Client: The target is inosine-5'-monophosphate dehydrogenase from Alphaproteobacteria, possibly a single domain of it: MQVLQILKSKADDGVVTVPPGTLISEVAKILAERRIGTVVISPDGGDTAAGILSERDIVRELARRGGSCLTATVETFMTSKLVTCTRADNADDILSKMTEGRFRHMPVVEDGKLVGLITLGDVVKARLGQLAMENSALEGMIMGH

The starting design is a 93-residue minibinder: MSEEEIRKEADKLLKEILKNVPEELKKPAEYMVYKLAEKPEAFLKFSKAYKKALGSLKVMVYVMAKFFFENFGEDLEDDETYDALIKFLYALQ

Predicted starting complex, target first:
């Protein structure tokens, strides 16, 4: 299964971005309101990715620094050395990279352009969905009960 | 059902699961079954689906992975939850 097919399954959600200078408190609000775990920092309205910032990052910094972290900007705590993939990449390779590097989000970048975001949950959901489609009798048994 | 009754049912079901899965899935299966038992309604639904899956390793592995992800998929930040699910997904290749 390729990243392209995973992105198609979530095409309506798009990548949620914030500009540099956004406060951590504003990001926390966006994450809660949108029920998502990560935002991408983009200096150009979502065209490119400068960094990522997750709920885990915010919780870690809140534990270390207390409430003062909430008035910092995203540049202070974001991950700027991004591990990225392309739409042609294989989902198994993505899963291996996430496991090895212990990260759960990967920007999809082609020709320097941000075209999506893949999460660990996206990969898992897609693989389970594929197996359900391949085993229609199995799906009928589970859905019925 | 009481916590004690659910634990007894989980113990019984786990014994059946362990007879049918490869060695590398035994510890993950144990973790998944007892995690599901923390949610009695989910556990009972899982138990029913698993019993219908008897006779096919692929179907049984799928049922375990599906019910576990549906109930704990938001906890993938936890390493033990992540590891168990991933081992079952690799077994479905």
């Amino acid at each position: 299964m390729q990243v392209l097919q995973i992105l198609k399954s979530k095409a309506d959600d798009g990548v949620v971005t914030v500009p540099p200078g956004t406060l951590i408190s504003e990001v926390a609000k966006i994450l809660a309101e949108r029920r998502i775990g990560t935002v991408v920092i983009s200096p150009d309205g979502g065209d490119t990715a400068a960094g990522i910032l997750s709920e885990r990052d915010i919780v870690r910094e809140l534990a270390r620094r207390g409430g003062s972290c909430l008035t910092a900007t995203v540049e202070t705590f974001m991950t700027s050395k991004l591990v990225t993939c392309t739409r042609a990449d294989n989902a198994d390779d993505i899963l291996s990279k996430m496991t090895e590097g212990r990260f759960r989000h990967m920007p999809v970048v082609e020709d320097g352009k941000l075209v999506g975001l893949i999460t660990l949950g996206d990969v898992v959901k897609a693989r389970l969905g594929q197996l359900a489609m391949e085993n229609s009798a199995l799906e009928g048994m589970i859905m019925g009960h | 059902m009481s916590e004690e009754e659910i634990r007894k049912e989980a113990d019984k079901l786990l014994k059946e699961i362990l007879k049918n899965v490869p060695e590398e899935l035994k510890k993950p299966a144990e973790y998944m079954v007892y995690k599901l038992a923390e949610k009695p309604e989910a556990f009972l639904k899982f138990s029913k689906a698993y019993k219908k899956a008897l006779g096919s390793l692929k179907v049984m592995v799928y049922v375990m992975a599906k019910f576990f992800f549906e109930n704990f998929g938001e906890d993938l930040e936890d390493d033990e939850t992540y590891d168990a699910l991933i081992k079952f997904l690799y077994a479905l290749q």

What does the site look like?

Consultant: It is mostly helical. Binder helices 3 to 5 cover a nonpolar stretch that includes target Leu120, Val124, Leu128, Leu131, Met141 and Ile142, while binder Asp79 pairs with target Arg102 and Arg104. Any residue numbered above 93 is the target's. All structures and binding effects here are inferred by computation, not measured.

Client: What does phenylalanine in place of Tyr82, in helix 5, do?

Consultant: It is expected to help. Tyrosine rests on target Leu120, whereas phenylalanine also lies against Arg102 and Arg104, whose long side chains may offer the ring a packing surface. This design becomes the template, the best so far and the basis for further substitutions.

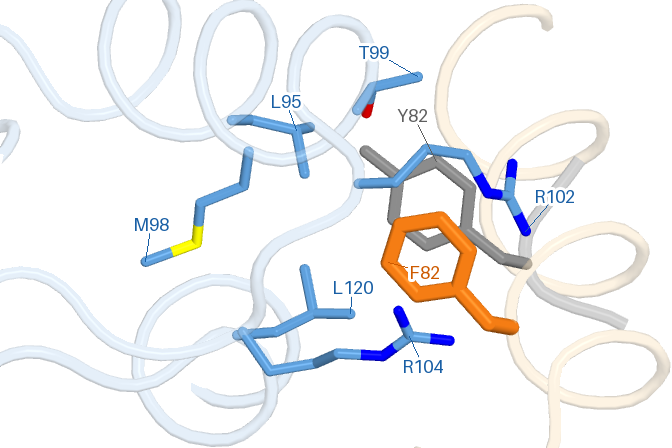
Phenylalanine (orange) in place of Tyr82 (gray), with target Arg102, Arg104 and Leu120 (blue). Throughout, dashed lines are the polar contacts of just the one model drawn; the text counts only contacts that most of the models share.

Client: And leucine in place of Phe69, in helix 4?

Consultant: That design is predicted to bind far worse. The ring covers target Gly121, Val124, Lys125 and Leu128. Leucine may cover too little in this template, but the variant has no reliable pose to confirm that. Phe69 stays.

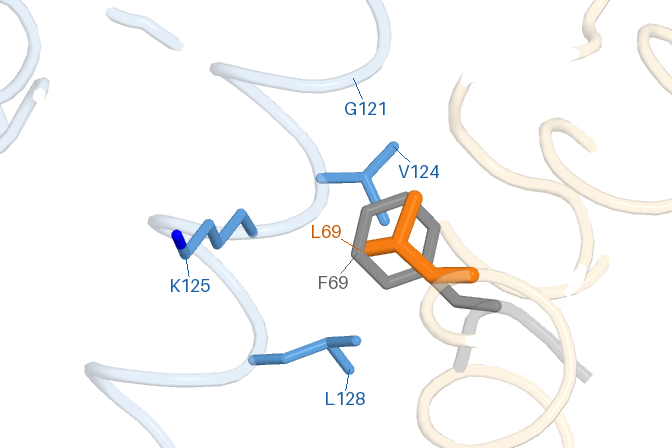
Leucine in place of Phe69, with target Gly121, Val124, Lys125 and Leu128.

Client: What about leucine in place of Ala49, tyrosine in place of Lys66 and methionine in place of Leu89?

Consultant: Together they are expected to enhance affinity. Leu49, in helix 3, reaches target Met141 and His145, where alanine has no lasting contact. Lys66 only grazes Leu128, while tyrosine settles on Ile142. Met89 keeps Val124 and Leu128 and adds Arg127. Broader packing plausibly outweighs a lost hydrogen bond from binder Tyr90 to Thr99. All three enter the template.

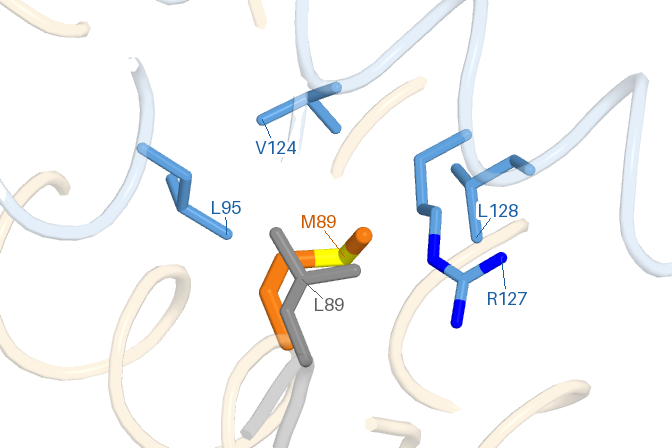
Methionine in place of Leu89, with target Val124, Arg127 and Leu128.

Client: Suppose we take phenylalanine in place of Tyr66, leucine in place of Phe69 and tyrosine in place of Met89?

Consultant: The result is inferior by the score, so the template stands. Phe66 adds target His145 and Tyr89 hydrogen-bonds to Arg127, but Leu69 gives up Gly121 and Leu128. Binder Tyr62 also leaves Leu131, and Leu76 leaves Leu120. The lost nonpolar packing may outweigh the gains.

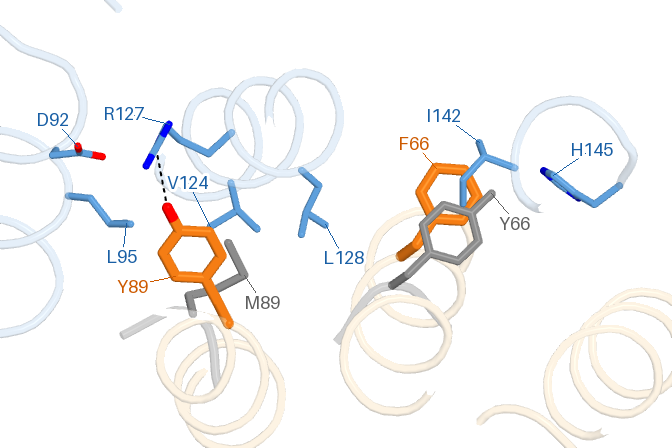
Tyrosine in place of Met89 and phenylalanine in place of Tyr66, with target Arg127, Ile142 and His145.

Client: How about alanine in place of Leu49, glycine in place of Val59 and alanine in place of Lys87?

Consultant: This set is predicted to strengthen binding and is carried forward. Ala49 and Gly59 surrender most of their predecessors' packing around target Met141, and position 87 has no stable contact either way. However, binder Lys52, Ala53 and Val63 now meet Met141, so smaller side chains may let their neighbors approach.

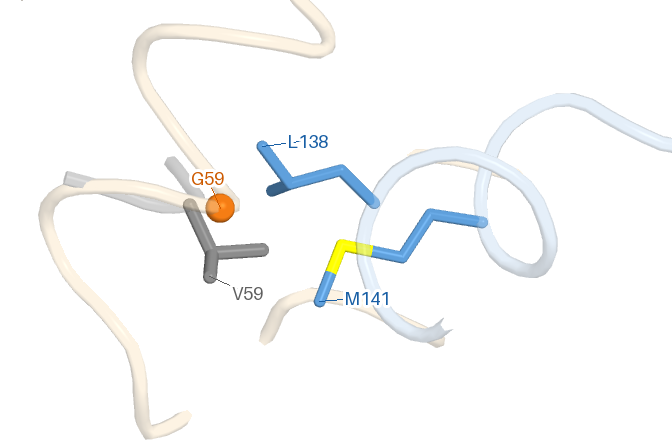
Glycine in place of Val59, with target Leu138 and Met141.

Client: And arginine in place of Tyr62, phenylalanine in place of Val63 and glutamate in place of Phe69, all in helix 4?

Consultant: They are expected to hurt greatly and are dropped. In the template, Tyr62 lies on target Leu128, Leu131, Leu138 and Ile142 and hydrogen-bonds to the Leu128 backbone, while Val63 touches Met141. The variant cannot be placed reliably, perhaps because charges replace two rings on a largely nonpolar surface.

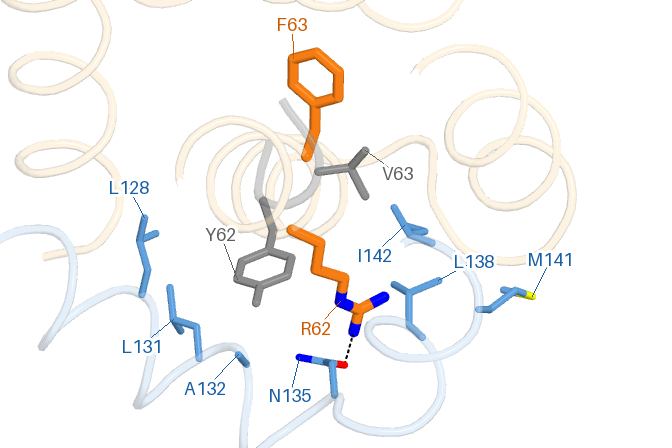
Arginine in place of Tyr62 and phenylalanine in place of Val63, with target Leu128, Leu131 and Met141.

Client: What of leucine in place of Ala49, methionine in place of Tyr62 and phenylalanine in place of Leu85?

Consultant: Binding is predicted to weaken sharply, so none is kept. Methionine lacks Tyr62's ring and hydroxyl, and phenylalanine might crowd the spot where Leu85 meets target Val124. With no dependable pose, both explanations are conjecture.

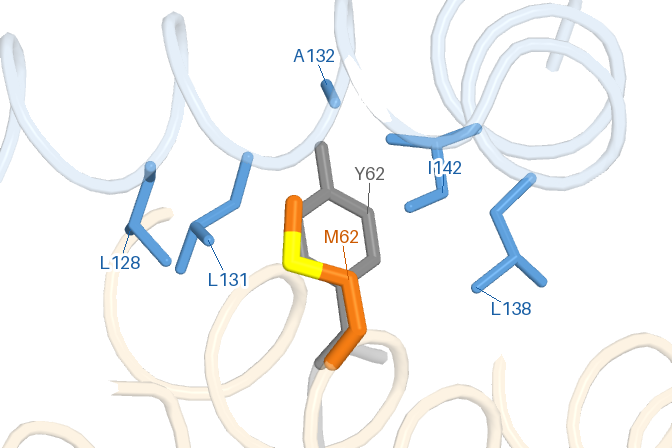
Methionine in place of Tyr62, with target Leu128, Leu131, Leu138 and Ile142.

Client: How does a trial of tyrosine in place of Ala49, histidine in place of Phe82 and tyrosine in place of Asp83 fare?

Consultant: It is far inferior by the score, leaving the template unchanged. Tyr49 packs against target Met141 and His145, and His82 hydrogen-bonds to Arg104 but leaves Arg102. Asp83's salt bridge to Arg102 becomes a hydrogen bond from tyrosine. A looser hold on that arginine may be the cost.

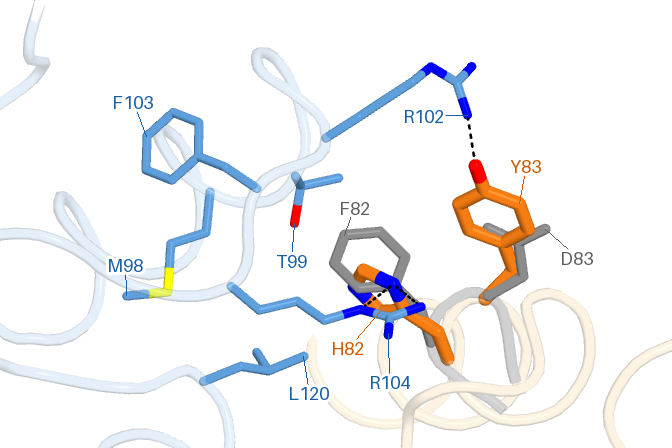
Histidine in place of Phe82 and tyrosine in place of Asp83, with target Arg102, Arg104 and Leu120.

Client: And methionine in place of Lys58, alanine in place of Ile86 and arginine in place of Tyr90?

Consultant: This design is predicted to bind better and becomes the template. The direct contacts do not explain it: position 58 still skims target Leu131 and Leu138, Ala86 keeps Thr99 but loses Leu120, and Arg90 scarcely reaches Thr99, on which tyrosine rests. The helices may seat differently, since binder Phe82 gains Thr99, Met89 gains Leu95 and Lys45 gains His145.

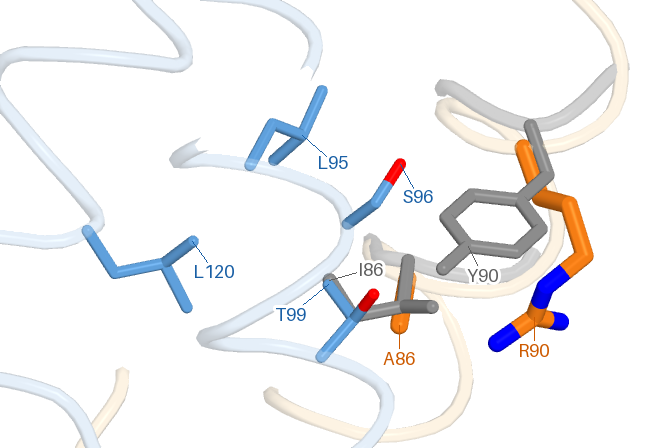
Alanine in place of Ile86 and arginine in place of Tyr90, with target Leu95, Thr99 and Leu120.

Client: What about tyrosine in place of Lys45, tryptophan in place of Asp79 and phenylalanine in place of Met89?

Consultant: They are expected to reduce affinity greatly and are set aside. Tyr45 keeps target His145, while Phe89 loses Leu95. Trp79, in helix 5, packs broadly but forfeits aspartate's salt bridges to target Arg56, Arg102 and Arg104. Bulk seems a poor exchange for charge pairing, though Tyr62's hydrogen bond also disappears.

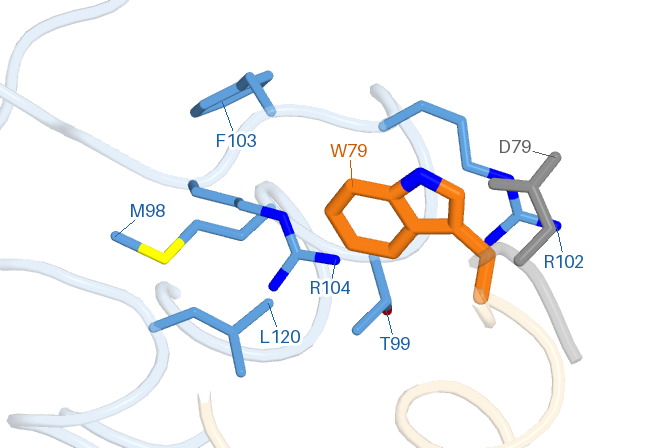
Tryptophan in place of Asp79, with the old binder overlaid on the new pose, beside target Arg102, Phe103 and Arg104.

Client: And arginine in place of Tyr66, tryptophan in place of Phe82 and glutamate in place of Gln93?

Consultant: Predicted binding is much worse, so the template holds. Arg66 still touches target Ile142, but brings a charge to it. Trp82 loses Arg102, and Glu93, at the binder's tail, keeps the hydrogen bond to Ser96 but loses the one to target Asp92's backbone. Any of these could contribute.

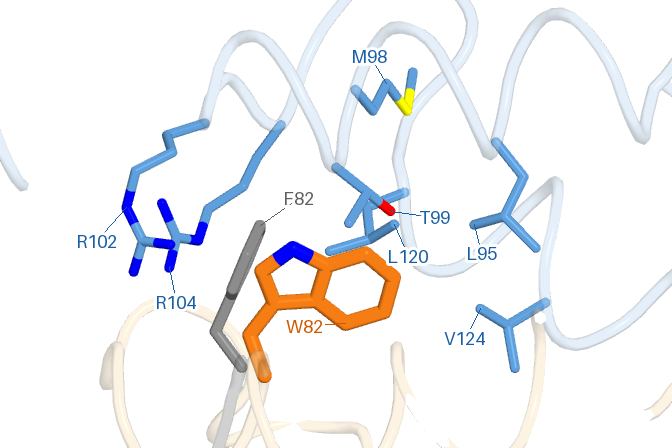
Tryptophan in place of Phe82, with target Thr99, Arg102, Arg104 and Leu120.

Client: What does serine in place of Lys45, in helix 3, do?

Consultant: It is about level by the score, and Lys45 stays. Serine nearly loses lysine's contact with target His145, but binder Tyr66 and Phe67 pick up that histidine, which may compensate.

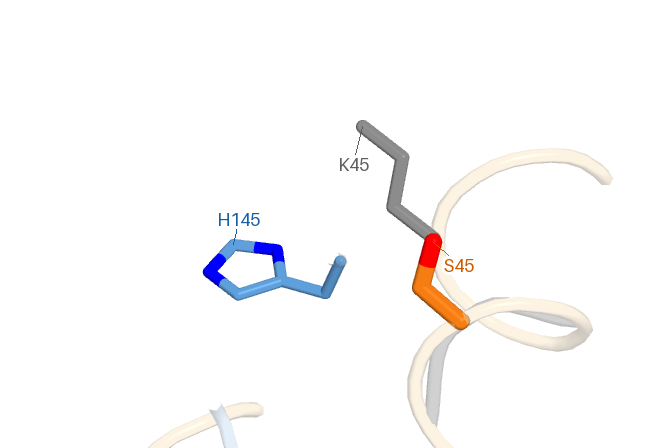
Serine in place of Lys45, with target His145.

Client: How about alanine in place of Tyr62, tryptophan in place of Phe82 and asparagine in place of Arg90?

Consultant: These are expected to hurt badly and are not adopted. Of tyrosine's partners, Ala62 retains only target Leu138, and binder Phe69 also loses Leu128. Trp82 trades Arg104 for Phe103, while position 90 remains marginal. Uncovering the target's leucines is a likely contributor.

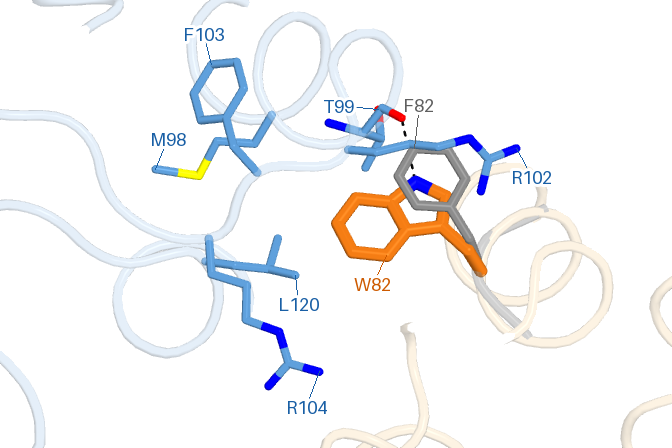
Tryptophan in place of Phe82, with the old binder overlaid on the new pose, beside target Arg102, Phe103 and Leu120.

Client: And phenylalanine in place of Tyr62, leucine in place of Phe69 and lysine in place of Arg90?

Consultant: Predicted binding is essentially unchanged, and the template stays. Phe62 keeps tyrosine's packing without the hydrogen bond, suggesting the ring matters more than the hydroxyl. Lys90 makes no lasting contact. Leu69 loses target Gly121 and Leu128, while binder Ala65 gains Leu128. The contacts do not settle why leucine is tolerated in this combination.

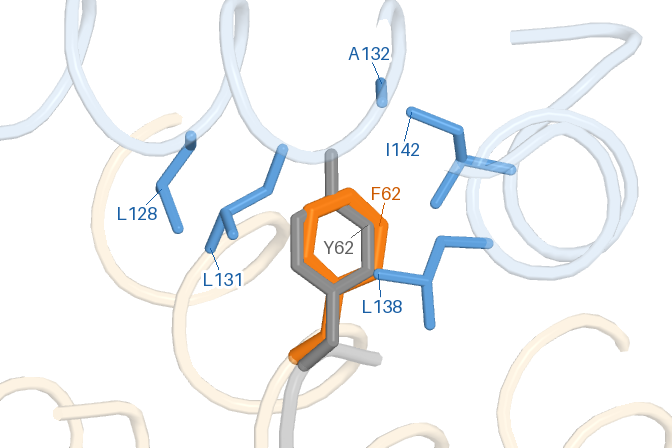
Phenylalanine in place of Tyr62, with target Leu128, Leu131, Leu138 and Ile142.

Client: What about tyrosine in place of Phe82 on this template?

Consultant: It is expected to make little difference, so Phe82 remains. Tyrosine trades packing on target Thr99 for Phe103 and hydrogen-bonds to the backbones of Met98 and Phe103. Those bonds may repay the cost of burying its hydroxyl, so phenylalanine's earlier advantage appears to depend on its surroundings.

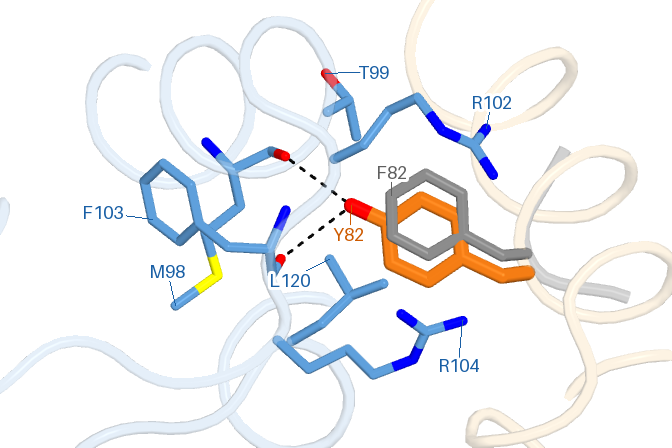
Tyrosine in place of Phe82, with target Met98, Phe103, Arg104 and Leu120.

Client: Suppose we take alanine in place of Glu77, tyrosine in place of Asp79 and histidine in place of Gln93?

Consultant: That combination is predicted to weaken binding and is left out. Ala77, in the loop before helix 5, keeps its backbone hydrogen bond to target Arg56 but loses the packing. Tyr79 hydrogen-bonds to the same arginine but cannot form salt bridges, and His93 loses glutamine's hydrogen bonds. The thinner polar network is probably responsible.

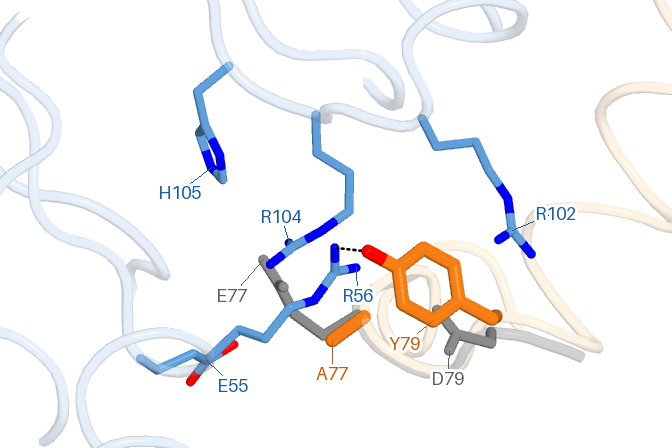
Alanine in place of Glu77 and tyrosine in place of Asp79, with target Arg56, Arg102 and Arg104.

Client: And lysine in place of Tyr62, aspartate in place of Phe82 and glutamate in place of Gln93?

Consultant: A large reduction in affinity is expected, so the template stands. Lys62 loses target Leu128 and Ile142. Asp82 forms salt bridges with target Arg56 and Arg104 but sheds most of the ring's packing, and Glu93 sits near the like charge of target Asp92. The new charge pairs apparently cannot offset all this.

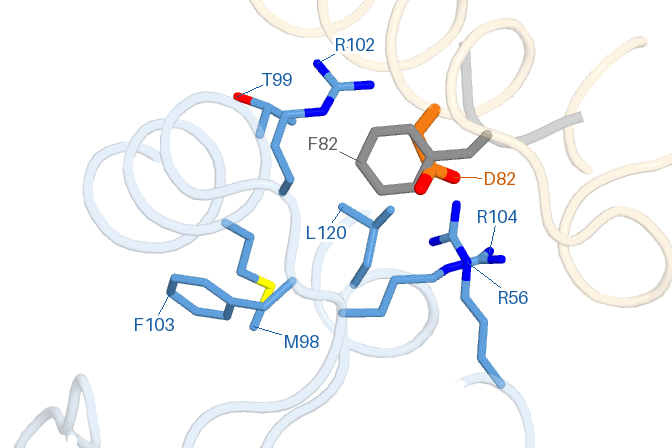
Aspartate in place of Phe82, with target Arg56, Arg104 and Leu120.

Client: What of threonine in place of Val61, leucine in place of Phe69 and aspartate in place of Leu76?

Consultant: The variant is predicted to bind worse and is not kept. Position 61 has no stable contact either way. Leu69 again loses target Gly121 and Leu128, and Asp76 keeps its backbone hydrogen bond to Arg104 but leaves Leu120. Reduced nonpolar cover may be to blame, along with hydrogen bonds lost by binder Tyr62 and Gln93.

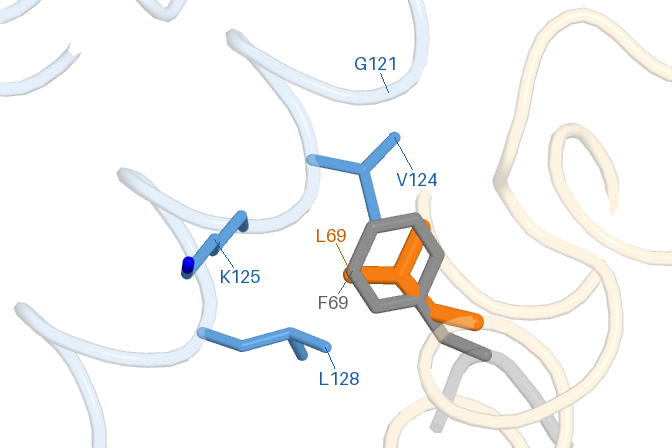
Leucine in place of Phe69, with target Gly121, Val124, Lys125 and Leu128.

Client: Which design is best overall?

Consultant: The template from the ninth trial, which is far superior to the start by the score: MSEEEIRKEADKLLKEILKNVPEELKKPAEYMVYKLAEKPEAFLKFSKAYKKALGSLMGMVYVMAYFFFENFGEDLEDDETFDALAAFMRALQ

It differs from the start at Met58, Gly59, Tyr66, Phe82, Ala86, Ala87, Met89 and Arg90, and its interface is predicted with confidence.

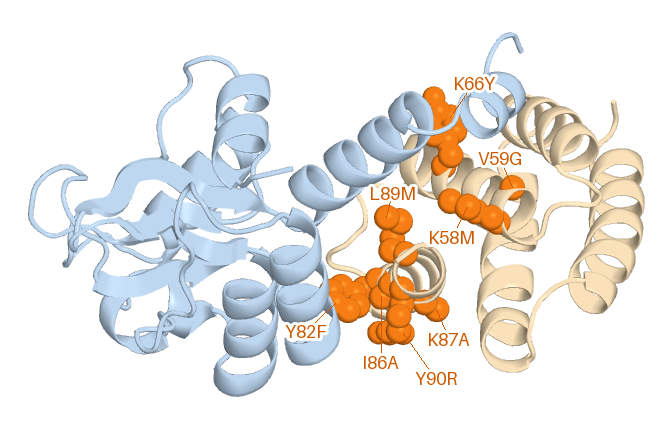
The whole final complex, with the target pale blue, the binder pale orange and the side chains that differ from the start as orange spheres.

Client: So what does this target want from a binder?

Consultant: On helix 4, the predictions favor aromatic cover of the target's nonpolar stretch: tyrosine or perhaps phenylalanine at 62 over Leu128 and Leu131, rings at 66 and 67 beside Ile142, and phenylalanine at 69 over Val124 and Leu128. Leucine at 69 is tolerated in only one combination. Small residues at 49 and 59 appear to suit the approach to Met141.

Along the loop and helix 5, they favor aspartates at 79 and 83 facing the target's arginines, Leu76 and a phenylalanine or tyrosine at 82 against Leu120, flexible methionine at 89, and hydrogen-bonding glutamine at 93. They disfavor designs that remove the ring at 62, put charge on the nonpolar stretch, swap those aspartates for aromatics, or carry tryptophan, histidine or aspartate at 82. Most of these preferences come from grouped substitutions, so each position's share remains an inference.